Scientist: Which surface does this 85-residue minibinder cover? Its target is a TetR/AcrR family transcriptional regulator C-terminal domain-containing protein from an uncultured Cellulosilyticum species.

The target sequence is MKQEEISRLTRERMAYSLKKYMAKKPLEKITVREITEDCDLNRQTFYYHFQDIYDLTIWMFQQEAIELLKQSKSCETWQDGILLLLRYIQENVAVWICALNSLGRINLKSIFYQDAKHIIDLIINELIGDMKISDQYLQFLSDFYIDAVLGQVINWCIAETPLSADLLMHYLDVTLYGNLENALERAQAEHL

The starting binder is SREEIRRELREVRAEMRFVRRLVEPLMEEGDEVEEEIEEEEEDEESDPERREELKIAKEIIDAGFDYLEEKFNELFQLEVELEEQ

This is the structural model for those sequences.
């Protein structure tokens, strides 16, 4: 087994151990010692790969976001992309709540920014056709709706009585498509 | 004020980098102690006093890691609080 594969497997073992603990207790109460003992690794091995527990946590989520994005790029519709994101969060809600309490919204939104961007870009590409709209305005519009989607997904994750994933997807479908279409038409009329 | 928050963030981030750098000498000492522990465990005639000295050395190094980890957690939480304001 090549050195890079061994290194990646070691990082994945520590991430799996961390995820198990995050489902049970706050990140502040999870220690490097616990992770390395669970993995039968010495403590120095952790620090050869990660600077701290938060570095491992961010890395873990980055790997999950990358995998989710790969799956989303195989979807035929942006609605299926949204549903993949919502299903992923449903399967990981305890870990997400733990991460939100410890890393905050800004860090978690940054990690999943490209997943949301892919969804919004699919809608814009479907709607834009031959419209002449500046790259600057398209970036603003994309960022605006990316932030809205991530904000709603985070609010849904922490809600005491969350909507079903199907209903939230339906609300996003209704809200995003028509409003993006109108914004693009108005931007073209304004010569933005 | 937002200028005060930005200054506090820079200070917290600098302190976090400093704490991270203190981990490296502990890693080096930890590797040396672990190697010696492994050598003593393979030696059927190893000295009990040496084994105890190595266990104490490991405990001291682990306490150092624990202290730095606790300090880093406090700083990271402050960073998140400042960012979320």
């Amino acid at each position: 087994m090549k050195q890079e594969e061994i290194s990646r497997l070691t990082r994945e073992r520590m991430a799996y151990s961390l995820k198990k603990y995050m489902a049970k207790k706050p990140l502040e109460k999870i220690t490097v010692r616990e992770i390395t003992e669970d993995c039968d690794l010495n403590r120095q091995t952790f620090y050869y790969h990660f600077q701290d527990i938060y570095d491992l946590t961010i890395w873990m989520f980055q790997q999950e976001a990358i995998e989710l994005l790969k799956q989303s790029k195989s979807c035929e519709t942006w609605q299926d992309g949204i549903l993949l994101l919502l299903r992923y969060i449903q399967e990981n809600v305890a870990v997400w709540i733990c991460a939100l309490n410890s890393l905050g919204r800004i860090n978690l939104k940054s990690i999943f920014y490209q997943d949301a961007k892919h969804i919004i870009d699919l809608i814009i590409n479907e709607l834009i056709g031959d419209m002449k709209i500046s790259d600057q305005y398209l970036q603003f519009l994309s960022d605006f709706y990316i932030d809205a989607v991530l904000g709603q997904v985070i609010n849904w994750c922490i809600a005491e009585t969350p909507l079903s994933a199907d209903l939230l997807m339906h609300y996003l479908d209704v809200t995003l498509y028509g409003n993006l279409e109108n914004a693009l038409e108005r931007a073209q009329a304004e010569h933005l | 004020s937002r200028e005060e928050i930005r200054r506090e963030l820079r200070e917290v981030r600098a302190e976090m980098r400093f704490v991270r750098r203190l981990v490296e000498p502990l890693m080096e000492e930890g590797d040396e102690v672990e190697e010696e522990i492994e050598e003593e465990e393979e030696d059927e005639e190893s000295d009990p006093e040496r084994r105890e000295e190595l266990k104490i050395a490991k405990e001291i190094i682990d306490a150092g890691f624990d202290y730095l980890e606790e300090k880093f957690n406090e700083l990271f939480q402050l960073e998140v609080e400042l960012e979320e304001q």

Colleague: It covers a mostly helical patch. The target presents aromatic Y47, Y48 and Y54, basic R33 and R43, acidic E28 and D52, and a stretch from L103 to I106. Two binder helices lie against it. All structures and outcomes here are computed, not measured.

Scientist: Take F65E with E83D. In the binder's second helix, F65 rests against target R43 and Y47, while E83 grazes I106 and N107.

Colleague: The modelled interface deteriorates sharply, and the binder has no reliable placement. Glutamate probably cannot replace a ring against tyrosine and arginine, though the mutations are not tested separately.

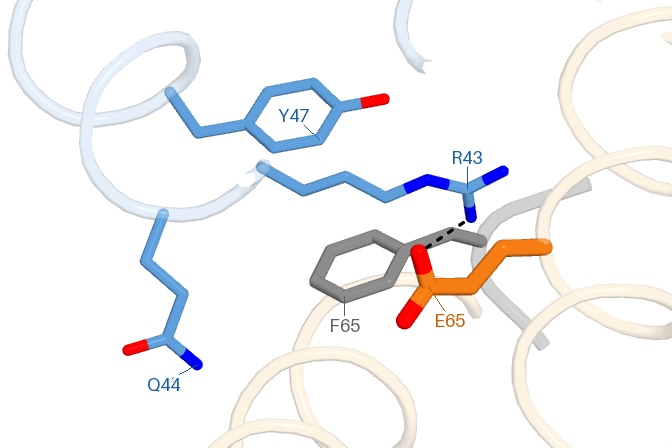
F65E beside R43, Q44 and Y47, with the old side chain gray, the new one orange and target residues blue. Each close-up shows one of several predicted models, with close polar atoms joined by dashes; the text counts only contacts that most of the models share.

Scientist: What about R20S and N73I? R20, in the first helix, hydrogen-bonds to target Q51 and forms a salt bridge with D52. N73, in the second, touches Y54.

Colleague: This variant is predicted to impair binding severely. Neither new residue holds a contact, the binder shifts, and its E69 loses a salt bridge to target R43. Serine likely lacks the reach and charge that D52 calls for.

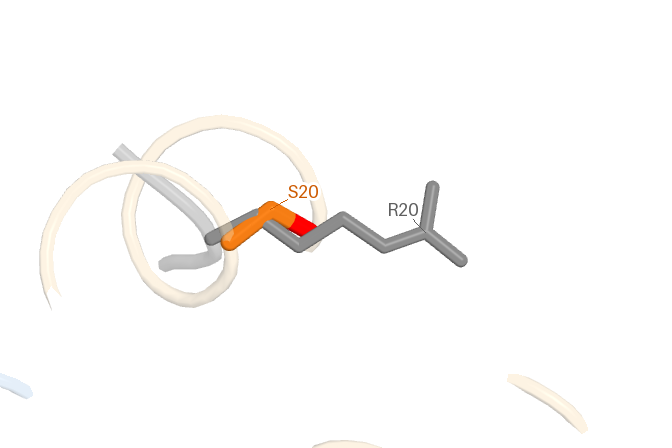
R20S, with the old binder overlaid on the new pose and no target residue in range.

Scientist: And M27Q with E84L? M27 lies against target Y47 and Y48, and E84 hydrogen-bonds to the backbone of R105 and I106.

Colleague: They are expected to hurt badly. Q27 keeps Y47 and bonds to the target's Q44 backbone but leaves Y48, while L84 finds no lasting partner. A polar amide may suit those rings poorly, but either mutation could be responsible.

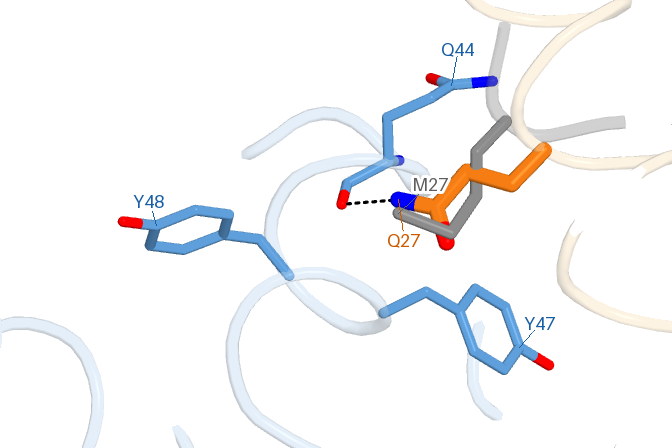
M27Q beside target Q44, Y47 and Y48.

Scientist: Suppose N73I accompanies E84N, changing the contacts with target Y54 and the R105 and I106 backbone.

Colleague: Predicted binding is essentially unchanged, so the starting binder stays. I73 brushes target E28 and N84 has no stable contact, while binder M27, D31 and F65 gain contacts with target Q44. Those gains may offset the losses, or N73 and E84 may simply be dispensable.

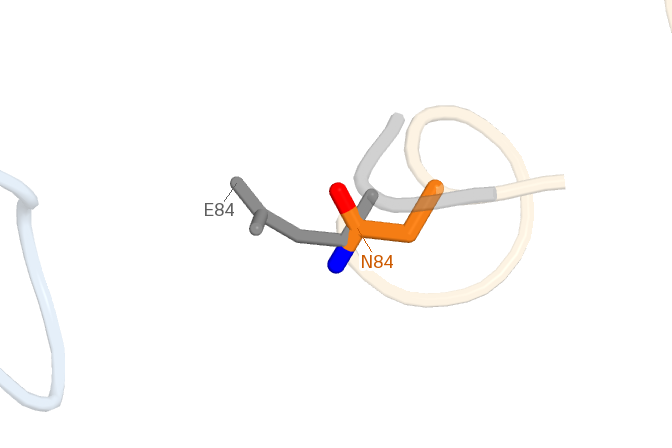
E84N, with the old binder overlaid on the new pose and no target residue in range.

Scientist: How do F72L and Q77E fare? F72 sits against target D52 and Y54, and Q77 hydrogen-bonds to E28.

Colleague: They are predicted to weaken binding. L72 only skims target Q51, and E77 puts a negative charge near E28. Lost aromatic contact and charge repulsion are both plausible causes.

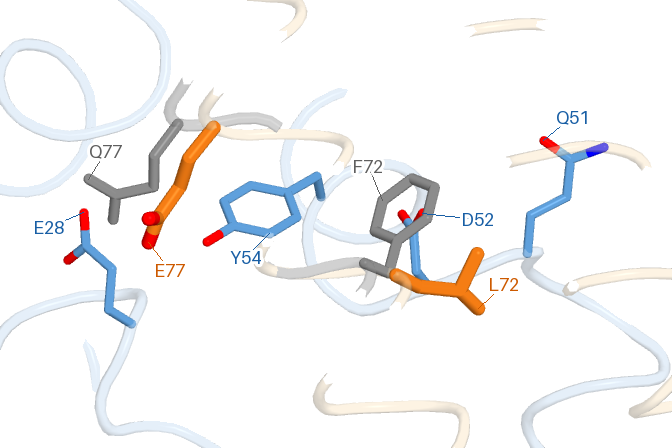
F72L and Q77E among target E28, Q51, D52 and Y54.

Scientist: Consider E69A and V80E. E69 touches target T31 and V32, bonds to the V32 backbone and pairs with R43. V80 meets L103.

Colleague: The modelled interface deteriorates greatly, leaving no dependable arrangement. Alanine cannot make side-chain hydrogen bonds, and glutamate brings charge beside a leucine, so both may contribute.

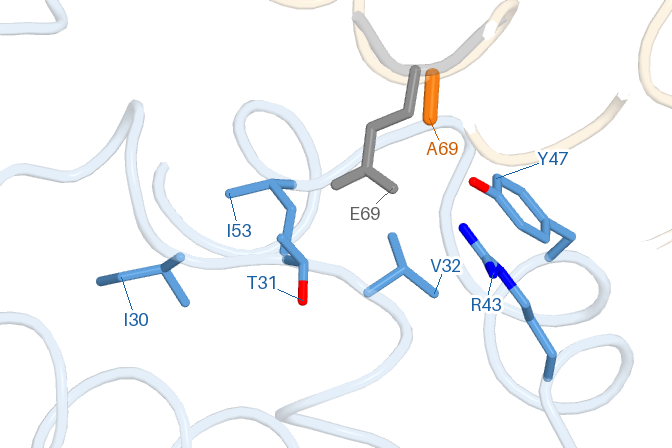
E69A near target T31, V32 and R43, overlaid on the earlier pose.

Scientist: What if E69V replaces that glutamate, together with G30Q? The backbone of G30 hydrogen-bonds to target Q44.

Colleague: A large loss of binding is predicted, and where the binder sits is uncertain. Valine offers nothing polar to the target backbone, and glutamine may crowd a close approach that glycine allows.

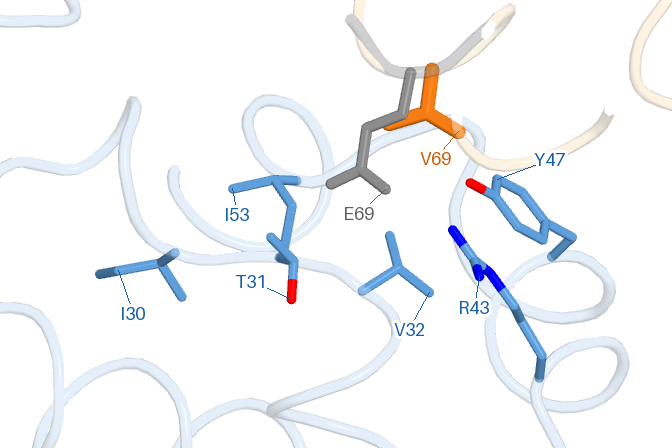
E69V near target T31, V32 and R43, overlaid on the earlier pose.

Scientist: Then E69R with N73W, changing the partners of target R43 and Y54?

Colleague: That pair is expected to hurt considerably. No trustworthy complex emerges. Arginine would plausibly repel target R43, and tryptophan may be too bulky for its site.

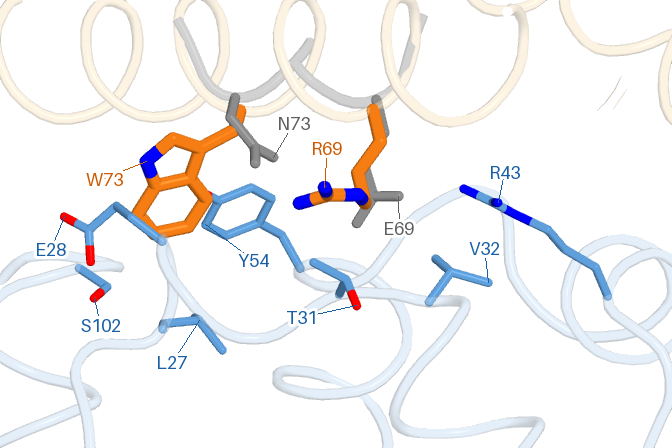
E69R and N73W near target E28, V32, R43 and Y54, overlaid on the earlier pose.

Scientist: Take R20K and V23M. R20 engages target Q51 and D52, and V23 leans on Y47.

Colleague: These are predicted to weaken binding greatly. K20 keeps the salt bridge but not the Q51 hydrogen bond, and M23 scarcely reaches Y47. Binder D62 takes over from E69 in pairing with target R43. Positive charge at position 20 seems insufficient, at least alongside M23.

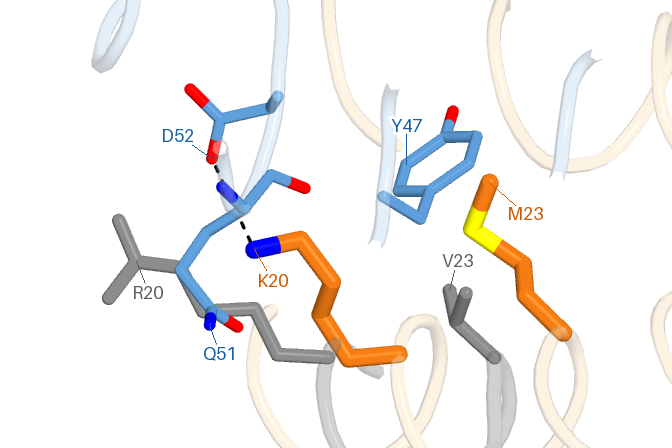
R20K and V23M beside target Y47, Q51 and D52.

Scientist: What about R20Y and N73Y, replacing the arginine at target D52 and the asparagine at Y54?

Colleague: The modelled interface deteriorates severely, and the binder's position cannot be trusted. Tyrosine cannot supply the salt bridge, and the added rings may fit poorly.

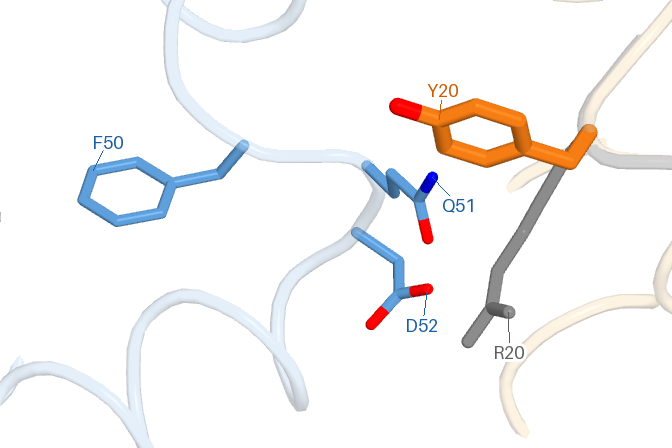
R20Y near target F50, Q51 and D52, overlaid on the earlier pose.

Scientist: And F65D with F76V? F65 covers target R43 and Y47, while F76 lies against Y54 and L103.

Colleague: They are predicted to impair binding heavily, with no credible placement. Both remove broad hydrophobic surfaces. As with F65E, an acid seems a poor substitute even near R43, though F76V clouds that inference.

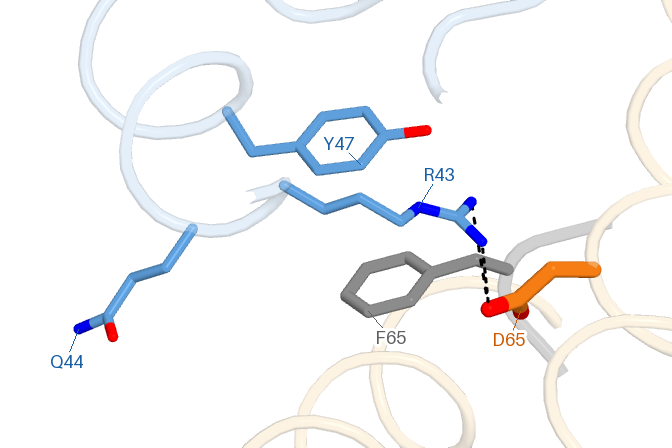
F65D beside target R43, Q44 and Y47.

Scientist: Consider D62N and E83Q, both in the second helix. D62 grazes target R33 and R43, and E83 grazes I106 and N107.

Colleague: The modelled interface improves, making this the best design so far, and both mutations carry forward. The amides make the same faint contacts. Elsewhere, binder M27 and D31 gain contacts with target Q44, and binder E34 meets N42. Trimming charge from a very acidic binder may help, but the local contacts don't explain the gain.

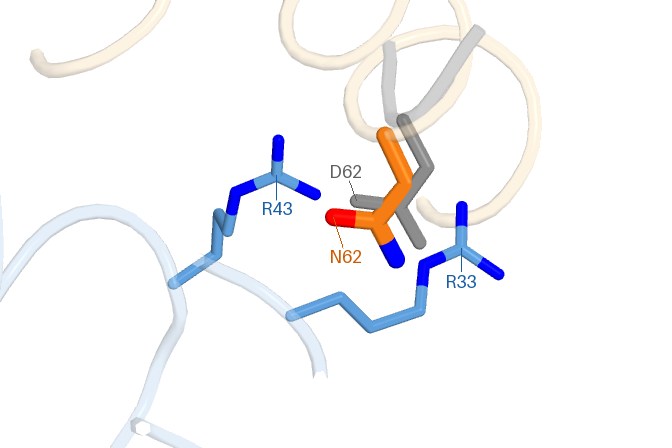
D62N beside target R33 and R43.

Scientist: From that design, what do F72E and E84S do? F72 contacts target D52 and Y54, and E84 holds the R105 and I106 backbone.

Colleague: They are expected to hurt substantially. E72 sits against the like-charged D52, S84 has no consistent contact, and binder R20 loses its bonds to target Q51 and D52. Repulsion probably disturbs that neighborhood.

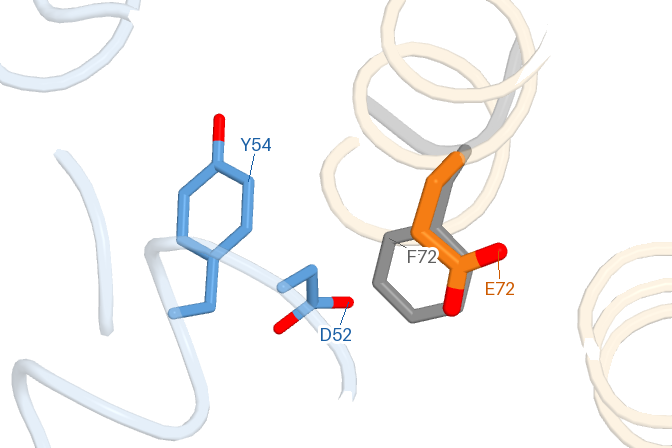
F72E beside target D52 and Y54.

Scientist: How about R20M and G30Y, at the arginine bonded to target Q51 and D52 and the glycine bonded to Q44?

Colleague: Binding is predicted to weaken markedly. M20 touches Q51 without the polar bonds, Y30 just skims target R43, and binder M27 leaves target Y48. The missing charge and added bulk could both matter.

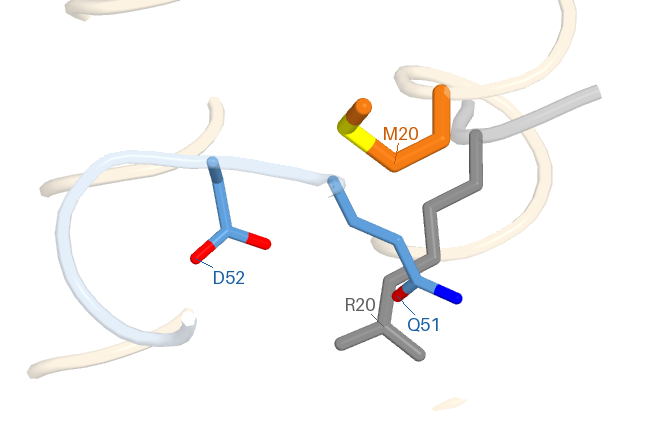
R20M beside target Q51 and D52.

Scientist: Suppose E69R comes with F76M. E69 meets target T31, V32 and R43, and F76 meets Y54 and L103.

Colleague: Here the modelled interface deteriorates drastically, with no convincing pose. Arginine again would face target R43, and flexible methionine may fill the ring's place poorly.

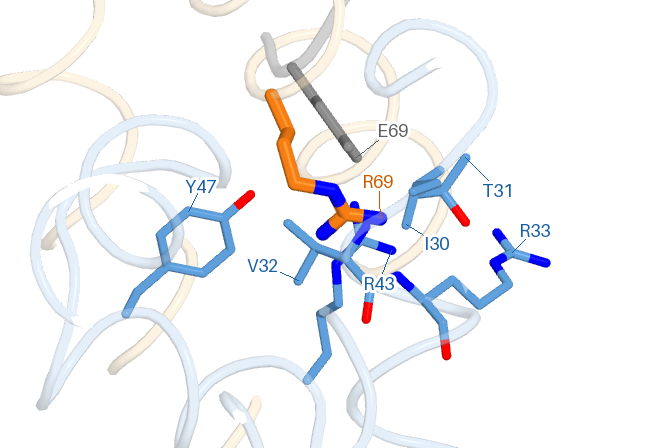
E69R near target V32, R33 and R43, overlaid on the earlier pose.

Scientist: And M27V with E69Q? M27 now touches target Q44, Y47 and Y48. E69 bonds to the V32 backbone and pairs with R43.

Colleague: This variant is predicted to strengthen binding and becomes the best design so far, with both mutations kept. V27 retains Q44 and Y47, while Q69 bonds to the target's I30 backbone. Binder N62 now touches target R33 and hydrogen-bonds to R43, although hydrogen bonds to Q44 and Q51 disappear. So the salt bridge at position 69 is not essential here. Glutamine may work by keeping glutamate's length and polarity, but neither mutation can be credited alone.

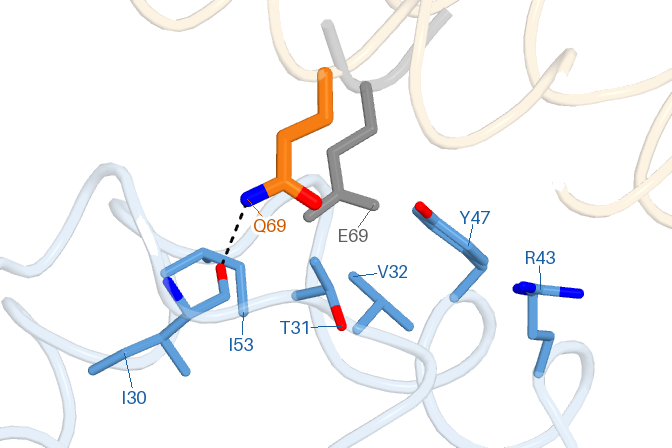
E69Q among target I30, T31, V32 and R43.

Scientist: On that design, what about R20F and F76Y? R20 touches target Q51 and pairs with D52, and F76 rests on Y54 and L103.

Colleague: They are predicted to impair binding greatly. F20 keeps Q51 but loses the salt bridge, while Y76 keeps both neighbors. The lost charge is the likelier cause, though the added hydroxyl could also cost something.

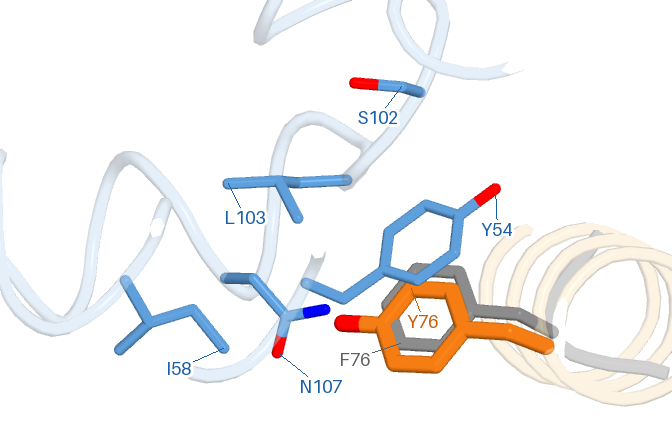
F76Y beside target Y54, S102 and L103.

Scientist: Which design comes out best overall?

Colleague: The one carrying M27V, D62N, E69Q and E83Q. It is predicted to bind better than the start, with a confidently modelled interface.

Its sequence is SREEIRRELREVRAEMRFVRRLVEPLVEEGDEVEEEIEEEEEDEESDPERREELKIAKEIINAGFDYLQEKFNELFQLEVELQEQ

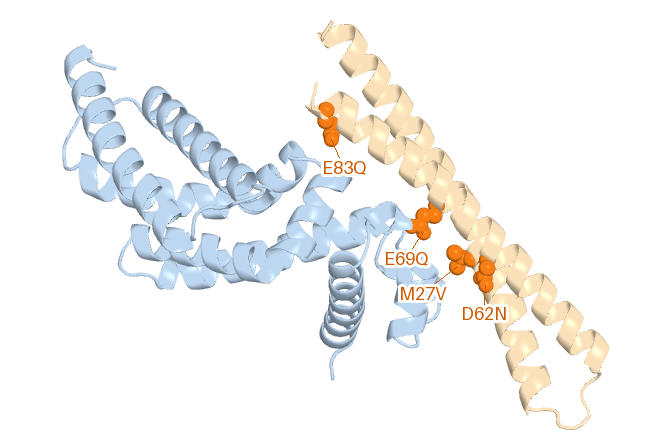
The final complex, with the target pale blue, the binder pale orange and side chains that differ from the start as orange spheres.

Scientist: What does this target want from a binder?

Colleague: The predictions favor arginine at binder position 20 facing target D52, and phenylalanines at 65, 72 and 76 against target Y47, Y54 and L103. Compact hydrophobic side chains suit positions 23 and 27 beside target Y47, and position 80 beside L103. Binder D66 pairs with target R33, while amides at 62 and 69 hydrogen-bond to target R43 and the I30 backbone. Binder N73 and E84 add contacts but appear more replaceable.

The predictions disfavor replacing the binder's R20, enlarging G30, swapping those phenylalanines for acids, or putting alanine, valine or arginine at 69. They also argue against negative charge beside target E28 or D52. Since every variant pairs mutations, each single-position preference remains an inference.